The target was peptide methionine sulfoxide reductase MsrB, an enzyme that repairs oxidized methionine in proteins.

Target sequence: MTYRVNKTDEQWRAELSPEQYAVLRQAGTERAWTGELLDEHRAGLYTCAACGAELFRSGTKFDSHCGWPSFYESVRPEAVELIEDTSHGMVRTEVRCANCGSHLGHVFPDGFGTPTGDRYCMNSLSLSFAPEEPAS

Its binding site combined a loop stretch from Ala27 to Trp33, further loop residues including Cys66, Trp68, His88, Met90, Asp110 and Phe112, and strand residues such as Arg92 and Phe108. Facing it was a helical minibinder of 73 residues.

Starting binder: NKMLDELEKKFLKYVKKAKKTEDFKESNLYHAIAQEYARYMNIYKAVPPSERKEIYEKGNKVVDKALEKFDKQ

The two are predicted to dock like this:
Amino acid sequence: MTYRVNKTDEQWRAELSPEQYAVLRQAGTERAWTGELLDEHRAGLYTCAACGAELFRSGTKFDSHCGWPSFYESVRPEAVELIEDTSHGMVRTEVRCANCGSHLGHVFPDGFGTPTGDRYCMNSLSLSFAPEEPAS
Amino acid sequence: NKMLDELEKKFLKYVKKAKKTEDFKESNLYHAIAQEYARYMNIYKAVPPSERKEIYEKGNKVVDKALEKFDKQ
């Protein structure tokens, strides 16, 4: 078993909405500018919608103007798994949750002007958001 | 800037195609194409002016091949 969280397809289908399953388990992409987290700007933590693992902090989120939530860095290098994706005759880098193997999106080395030079282009359907309590 | 405007038009075209398409495979292709145009727009803006035509042509070539591959399935 490669991941800490392993479930059958039947278990995933029972726990996830059909839209979440298509993205997280079948590597679908949510439609641009439709994701709930695109315009999320509060301080907090983004976790895997499938397994709850910590993935991105709000402080690394930036506006890429590409229609999907974008981050320049995961919480830790080992939080994500990076896999070469040659589907459609293109060469992209798929990002998976390292804890459960769910598809999150793709990372591009085109984040010019960010601290890392990376643009993690993530699906809102792959993430949950836990807001930090506001400081007074 | 005519080439950057064309990349943006193509990006938005494939975003729109993906929204209209109910077929899972077609939708995934159109989203992948939109993401590639977004990538090439970012690269285009970051390279020296002397390299911009090459970046523009590369982006179109990658997408043309993806469309040809899909049509052969």
């Amino acid at each position: 078993m490669t991941y800490r969280v392993n479930k059958t397809d039947e278990q995933w289908r029972a726990e996830l909405s059909p839209e979440q399953y298509a993205v997280l388990r079948q590597a679908g992409t949510e439609r641009a500018w439709t994701g709930e987290l695109l315009d999320e700007h509060r301080a907090g933590l983004y976790t895997c919608a499938a397994c709850g693992a910590e993935l991105f902090r709000s402080g690394t989120k930036f506006d890429s103007h590409c229609g999907w939530p974008s981050f320049y860095e995961s919480v830790r290098p080992e939080a994500v798994e990076l896999i070469e994706d040659t589907s459609h005759g293109m060469v992209r880098t798929e990002v998976r949750c390292a804890n459960c193997g769910s598809h999150l999106g793709h990372v591009f080395p085109d984040g010019f002007g960010t601290p890392t030079g990376d643009r993690y282009c993530m699906n809102s359907l792959s993430l949950s958001f836990a807001p930090e309590e506001p400081a007074s | 800037n005519k080439m950057l405007d064309e990349l943006e038009k193509k990006f938005l075209k494939y975003v729109k195609k993906a929204k209209k398409t109910e077929d899972f495979k077609e939708s995934n292709l159109y989203h992948a194409i939109a993401q590639e145009y977004a990538r090439y727009m970012n690269i285009y803006k970051a390279v020296p002016p002397s390299e911009r035509k090459e970046i523009y042509e590369k982006g179109n070539k990658v997408v043309d091949k993806a469309l040809e591959k899909f049509d052969k399935q």

All the structures and binding effects here came from computer prediction, not from experiments at the bench.

## Round 1: Ala18

Introducing Ala18→Thr into the binder was predicted to weaken binding. In helix 1, alanine had grazed the target's Arg31, and threonine added only a brush with Thr29. Meanwhile the binder's His31 and Ala32 lost contacts, suggesting that the branched side chain disturbed the fit.

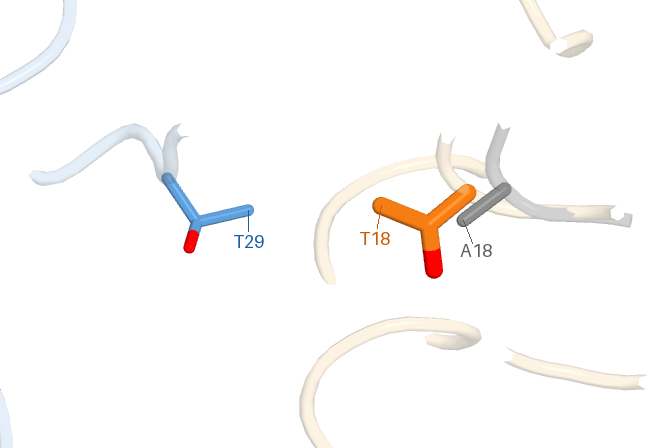
Ala18→Thr near the target's Thr29, with the old side chain gray, the new one orange and the target blue. Here and below, any dashes link polar atoms that lie close in one sampled model; only those that persist from model to model count as bonds in the text.

## Round 2: Phe11 and Ala46

What Phe11→Leu with Ala46→Lys produced was much weaker predicted binding. Phenylalanine in helix 1 had rested against the target's Trp33 and Cys66, whereas leucine made no lasting contact. Lysine in helix 2 still met the target's Phe112, as alanine had. The missing ring was the likelier cause, though the mutations were not separated.

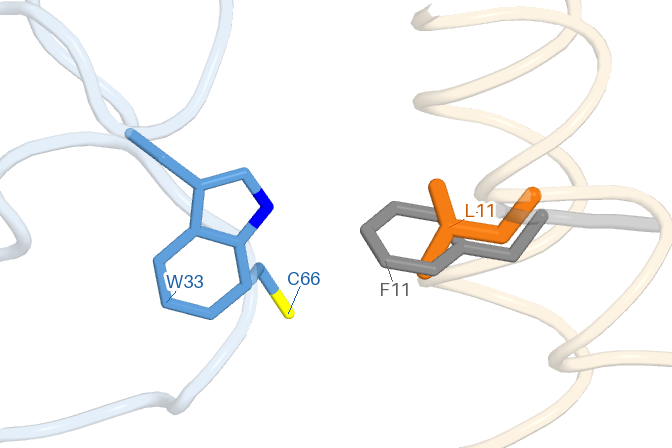
Phe11→Leu beside the target's Trp33 and Cys66.

## Round 3: Ala66

Per the model, binding after Ala66→Gln moved sharply downward. This helix 3 alanine had lightly touched the target's His88 and Met90. Glutamine leaned on Gly89 and Met90 and hydrogen-bonded to the Gly89 backbone, so the contacts alone did not explain the drop.

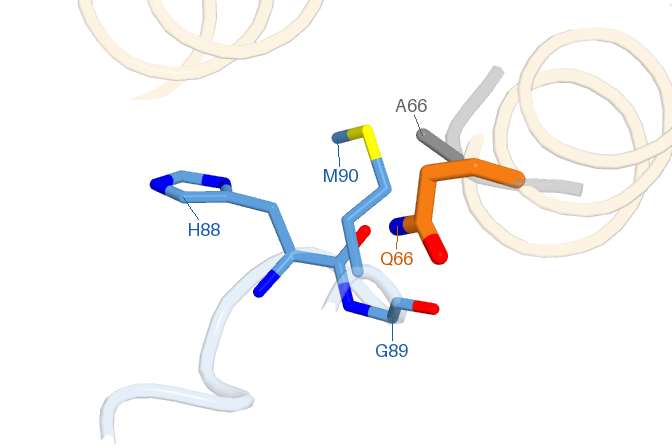
Ala66→Gln beside the target's His88, Gly89 and Met90.

## Round 4: Ile33 and Ala34

Honestly, the Ile33→Tyr, Ala34→Trp mutant looked like a large step backward in the prediction. In helix 2, isoleucine had lain against the target's Met90, and alanine had skimmed Trp68. With two bulky rings there, the binder could not be placed reliably, perhaps for lack of room.

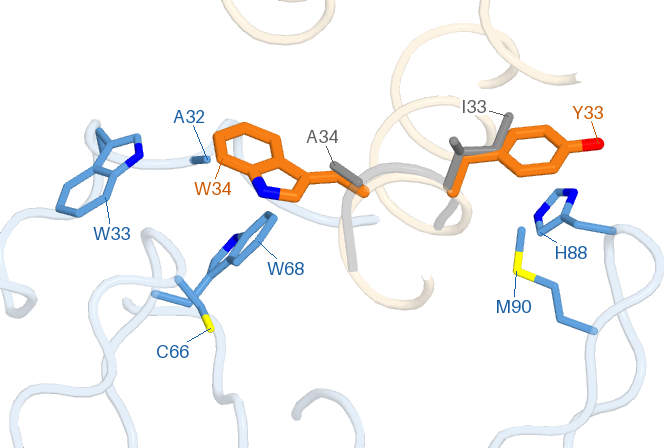
Ile33→Tyr and Ala34→Trp, with target residues including Trp68 and Met90.

## Round 5: Phe24 and Gln35

The Phe24→Thr, Gln35→Tyr variant greatly reduced predicted binding relative to the running best. Both positions lay in helix 2. Phenylalanine had covered the target's Gln26 and Gly28, while glutamine had touched Trp68 and Phe108 and hydrogen-bonded to Arg92. No trustworthy pose emerged, and either mutation could have been responsible.

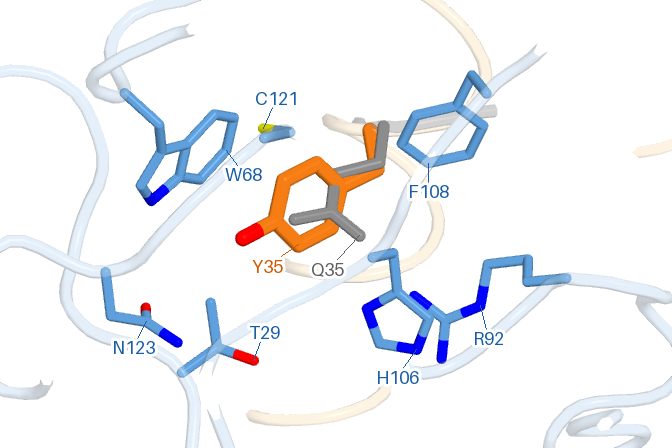
Gln35→Tyr among target residues including Trp68, Arg92 and Phe108.

## Round 6: Leu12 and Leu29

With Leu12→His and Leu29→Phe introduced, binding was predicted to improve, and both were carried forward. Histidine in helix 1 kept leucine's contact with the target's Trp33, and phenylalanine in helix 2 kept the one with His88. Ring against ring may have fitted better at either spot. The binder's Ala66 also settled onto the target's Met90, although its Ala32 lost that contact and its His31 lost a hydrogen bond to the target's Thr29 backbone.

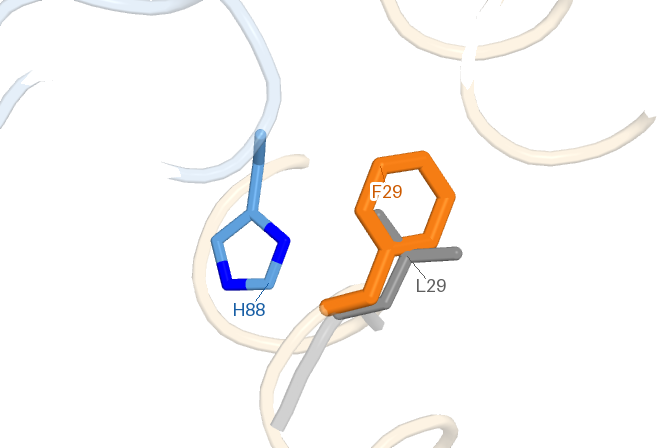
Leu29→Phe beside the target's His88.

## Round 7: Gln35

What Gln35→Ala produced was far weaker modelled binding. Alanine gave up the hydrogen bond to the target's Arg92 and the packing against Trp68, and only grazed Phe108 and Arg119. A new backbone hydrogen bond between the binder's Ala18 and the target's Arg31 did not compensate. This lone mutation suggested that glutamine's reach and polar tip mattered.

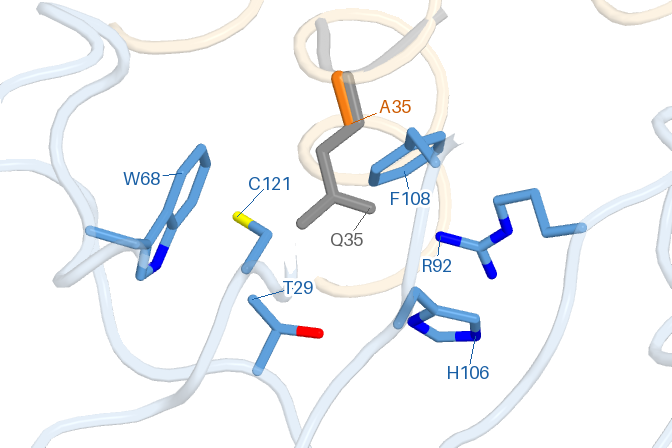
Gln35→Ala among target residues including Trp68, Arg92 and Phe108.

## Round 8: Glu36 and Ala46

According to the model, Glu36→Arg with Ala46→Glu sent binding steeply downward. These helix 2 positions had touched the target's Met90 and Phe112, respectively, but the variant had no dependable pose. Arginine may have been repelled by the target's nearby Arg92, or glutamate may have been a poor neighbor for the phenylalanine ring.

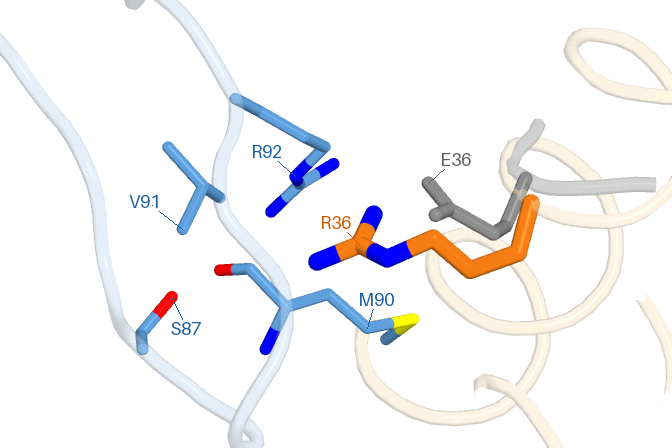
Glu36→Arg, laid onto the earlier design's pose, near target residues including Met90 and Arg92.

## Round 9: Arg39 and Lys69

The Arg39→Ser, Lys69→Ser mutant looked like an improvement in the prediction and became the running best. Serine 39 in helix 2 preserved arginine's contact with the target's Phe108 and added a hydrogen bond to Asp110. Serine 69 in helix 3 lost lysine's faint touch on the target's Gly89, and the binder's Asn42 came away from Phe112. The well-placed hydroxyl at 39 was a plausible explanation, but it was never tested alone.

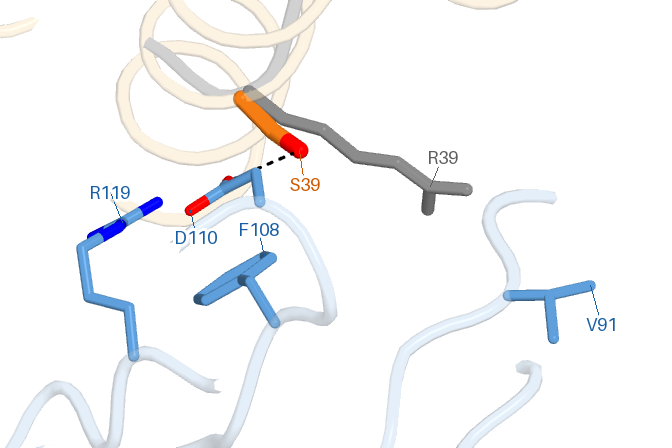
Arg39→Ser near target residues including Phe108 and Asp110.

## Round 10: Phe11

What the Phe11→Arg variant did to predicted binding was reduce it. Arginine merely brushed the target's Trp33 and Cys66, and the binder's His12 and Val15 also let go of Trp33, though its Asn42 regained Phe112. A flexible, charged chain apparently could not hold helix 1 against the tryptophan as a flat ring had.

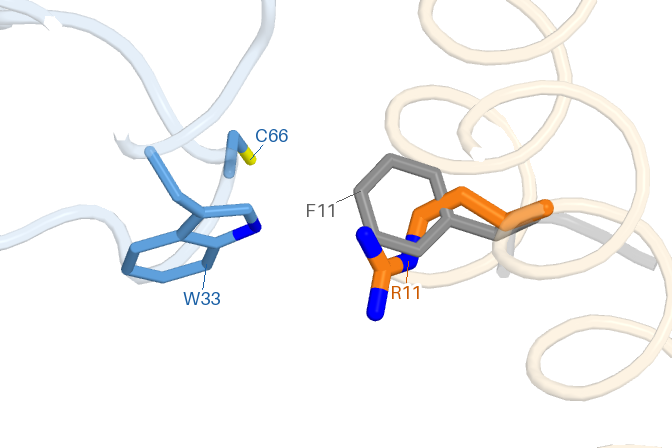
Phe11→Arg beside the target's Trp33 and Cys66.

## Round 11: Phe24 and Gln35

Introducing Phe24→Asn and Gln35→Leu was expected to weaken binding severely. Asparagine left the target's Gln26 and Gly28 uncovered. Leucine still nestled against Trp68 and Phe108 but could not hydrogen-bond to Arg92. The binder's His12 lost its packing too, and its Lys19 a backbone hydrogen bond. The result fitted a need for a polar tip at 35, although losing Phe24 could also have explained it.

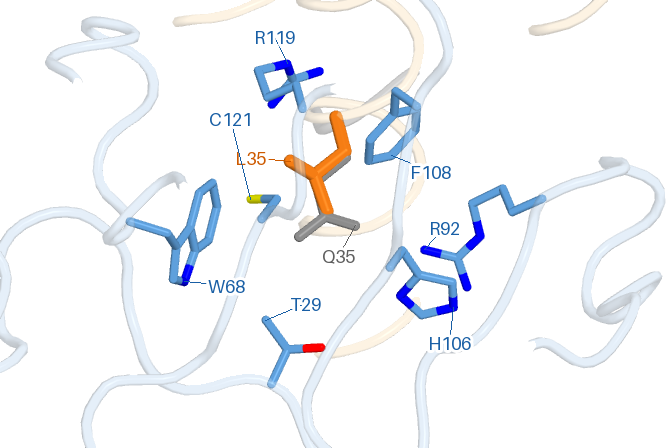
Gln35→Leu among target residues including Trp68, Arg92 and Phe108.

## Round 12: Lys19 and Phe70

Together, Lys19→Glu and Phe70→Thr produced weaker computed binding. Lysine in helix 1 had lain along the target's Arg31, with a backbone hydrogen bond; glutamate, despite its complementary charge, hardly touched Arg31 or Ala32. Threonine in helix 3 lost phenylalanine's slight contact with the target's His88. The binder's Asn28 gained a hydrogen bond to the target's Ala27 backbone, but Phe11, His12 and Val15 all parted from the target's Trp33, suggesting that helix 1 had shifted.

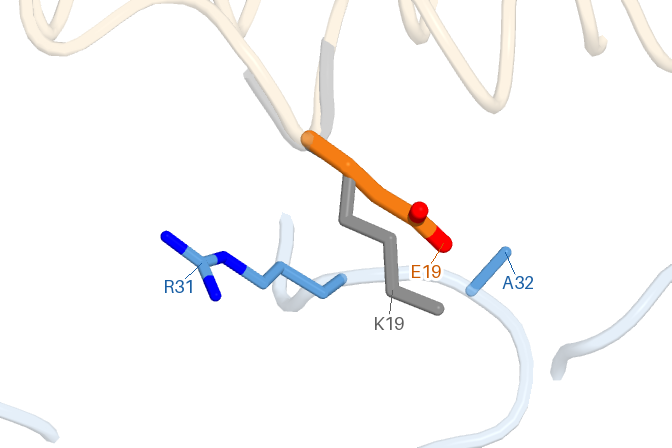
Lys19→Glu beside the target's Arg31 and Ala32.

## Round 13: His31

Per the model, binding after His31→Leu moved upward, and the mutation was kept. Leucine in helix 2 met the same target residues as histidine: Thr29, Arg31 and Trp68. The binder's Lys19 even stopped packing against Arg31, and its Gln35 against Phe108, so added contacts were not the reason. Histidine had already lost its hydrogen bond in round 6, and a nonpolar side chain was perhaps easier to bury here.

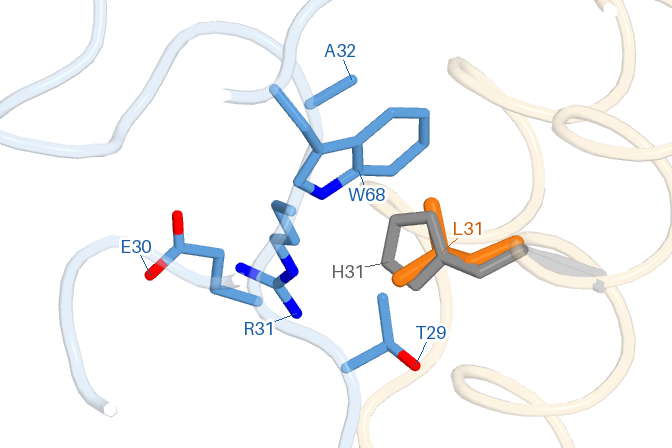
His31→Leu among target residues including Thr29, Arg31 and Trp68.

## Round 14: Ala18 and Phe24

As modelled, the Ala18→Trp, Phe24→Val mutant looked like a major step backward. Tryptophan reached the target's Thr29 and Trp68, where alanine had only grazed Arg31, but valine lost hold of Gln26 and Gly28. Neighboring contacts rearranged, with the binder gaining some at the target's Met90 and losing others at Gly28, Arg31 and Ala32. Crowding at 18, the missing ring at 24, or both may have been responsible.

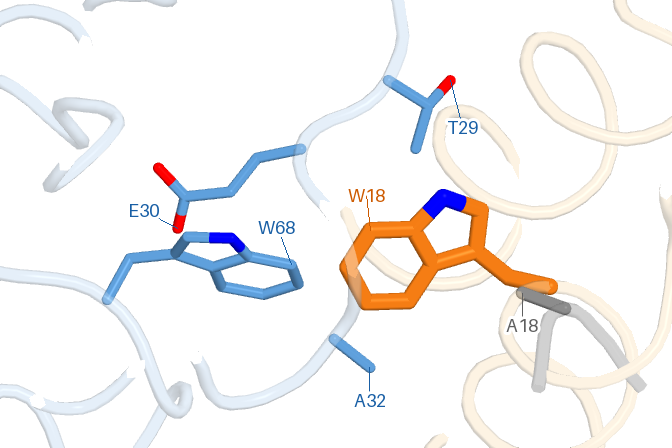
Ala18→Trp near target residues including Thr29 and Trp68.

## Round 15: Asn28 and Ala32

The Asn28→Gly, Ala32→Ile variant cut predicted binding heavily. In helix 2, glycine surrendered asparagine's packing against the target's Gly28 and its hydrogen bond to the Thr29 backbone. Isoleucine pressed on the target's Met90 and Arg92, which alanine had only skimmed. The binder's Val62 gained Met90, but its Ile33 lost Met90 and its Phe24 lost Gln26. The added bulk may have displaced neighbors, while glycine may have loosened the helix.

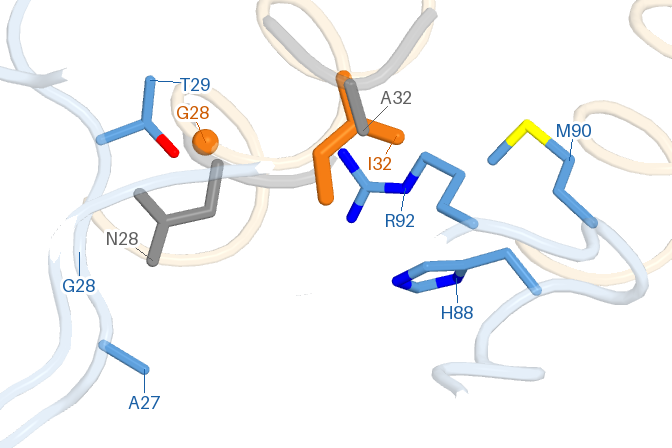
Asn28→Gly and Ala32→Ile, with target residues including Gly28, Thr29, Met90 and Arg92.

## Round 16: Phe11 and Asn42

With Phe11→Tyr and Asn42→Gln introduced, predicted binding stayed about the same, and neither was kept. Tyrosine traded phenylalanine's packing for hydrogen bonds to the target's Trp33 and the Cys66 backbone. Glutamine in helix 2 still touched the target's Asp110 but lost asparagine's hydrogen bond to it, and the binder's Ala32 picked up His88. Gains and losses may have cancelled, or both changes may have been neutral.

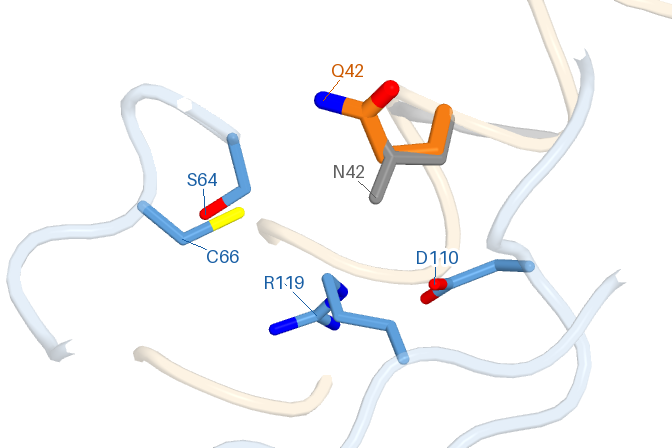
Asn42→Gln near target residues including Asp110 and Arg119.

## What the predictions favored

The best design was the one from round 13, carrying Leu12→His, Leu29→Phe, His31→Leu, Arg39→Ser and Lys69→Ser. It was predicted to bind far better than the starting binder, with a confidently modelled interface.

Final binder: NKMLDELEKKFHKYVKKAKKTEDFKESNFYLAIAQEYASYMNIYKAVPPSERKEIYEKGNKVVDKALESFDKQ

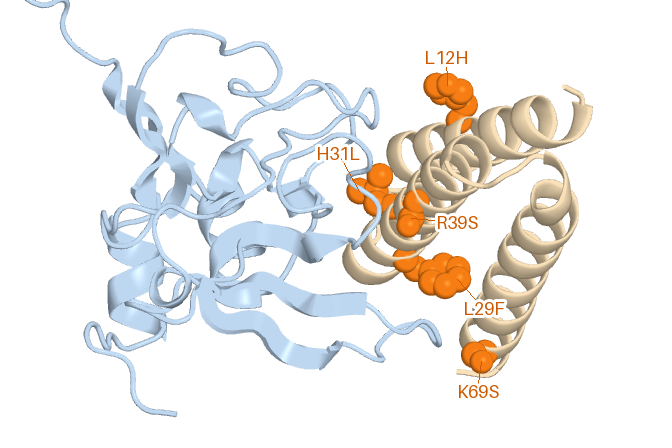
The final complex, with the target pale blue, the binder pale orange and the side chains that differ from the start as orange spheres.

In helix 1, the predictions favored an aromatic ring at binder position 11, joined by His12 and Val15 around the target's Trp33. Helix 2 carried most of the interface. Its nonpolar contacts came from Phe24 against the target's Gln26 and Gly28, Phe29 against His88, Leu31 against Thr29, Arg31 and Trp68, Ile33 against Met90, and Ile43 and Ala46 against Phe112. Its hydrogen bonds came from neutral polar side chains: Gln35 to the target's Arg92, Asn28 to the Thr29 backbone, and Ser39 and Asn42 to Asp110.

The clearest changes to avoid, each tested alone, were stripping Gln35 to alanine, putting arginine at 11, and enlarging Ala18 or Ala66. Paired mutations argued more tentatively against shrinking Phe24, removing the Asn28 side chain, adding bulk at 32 to 34, or altering charge at 19, 36 or 46. Overall, the predictions favored well-fitted rings, precisely placed polar groups and small side chains where space seemed tight.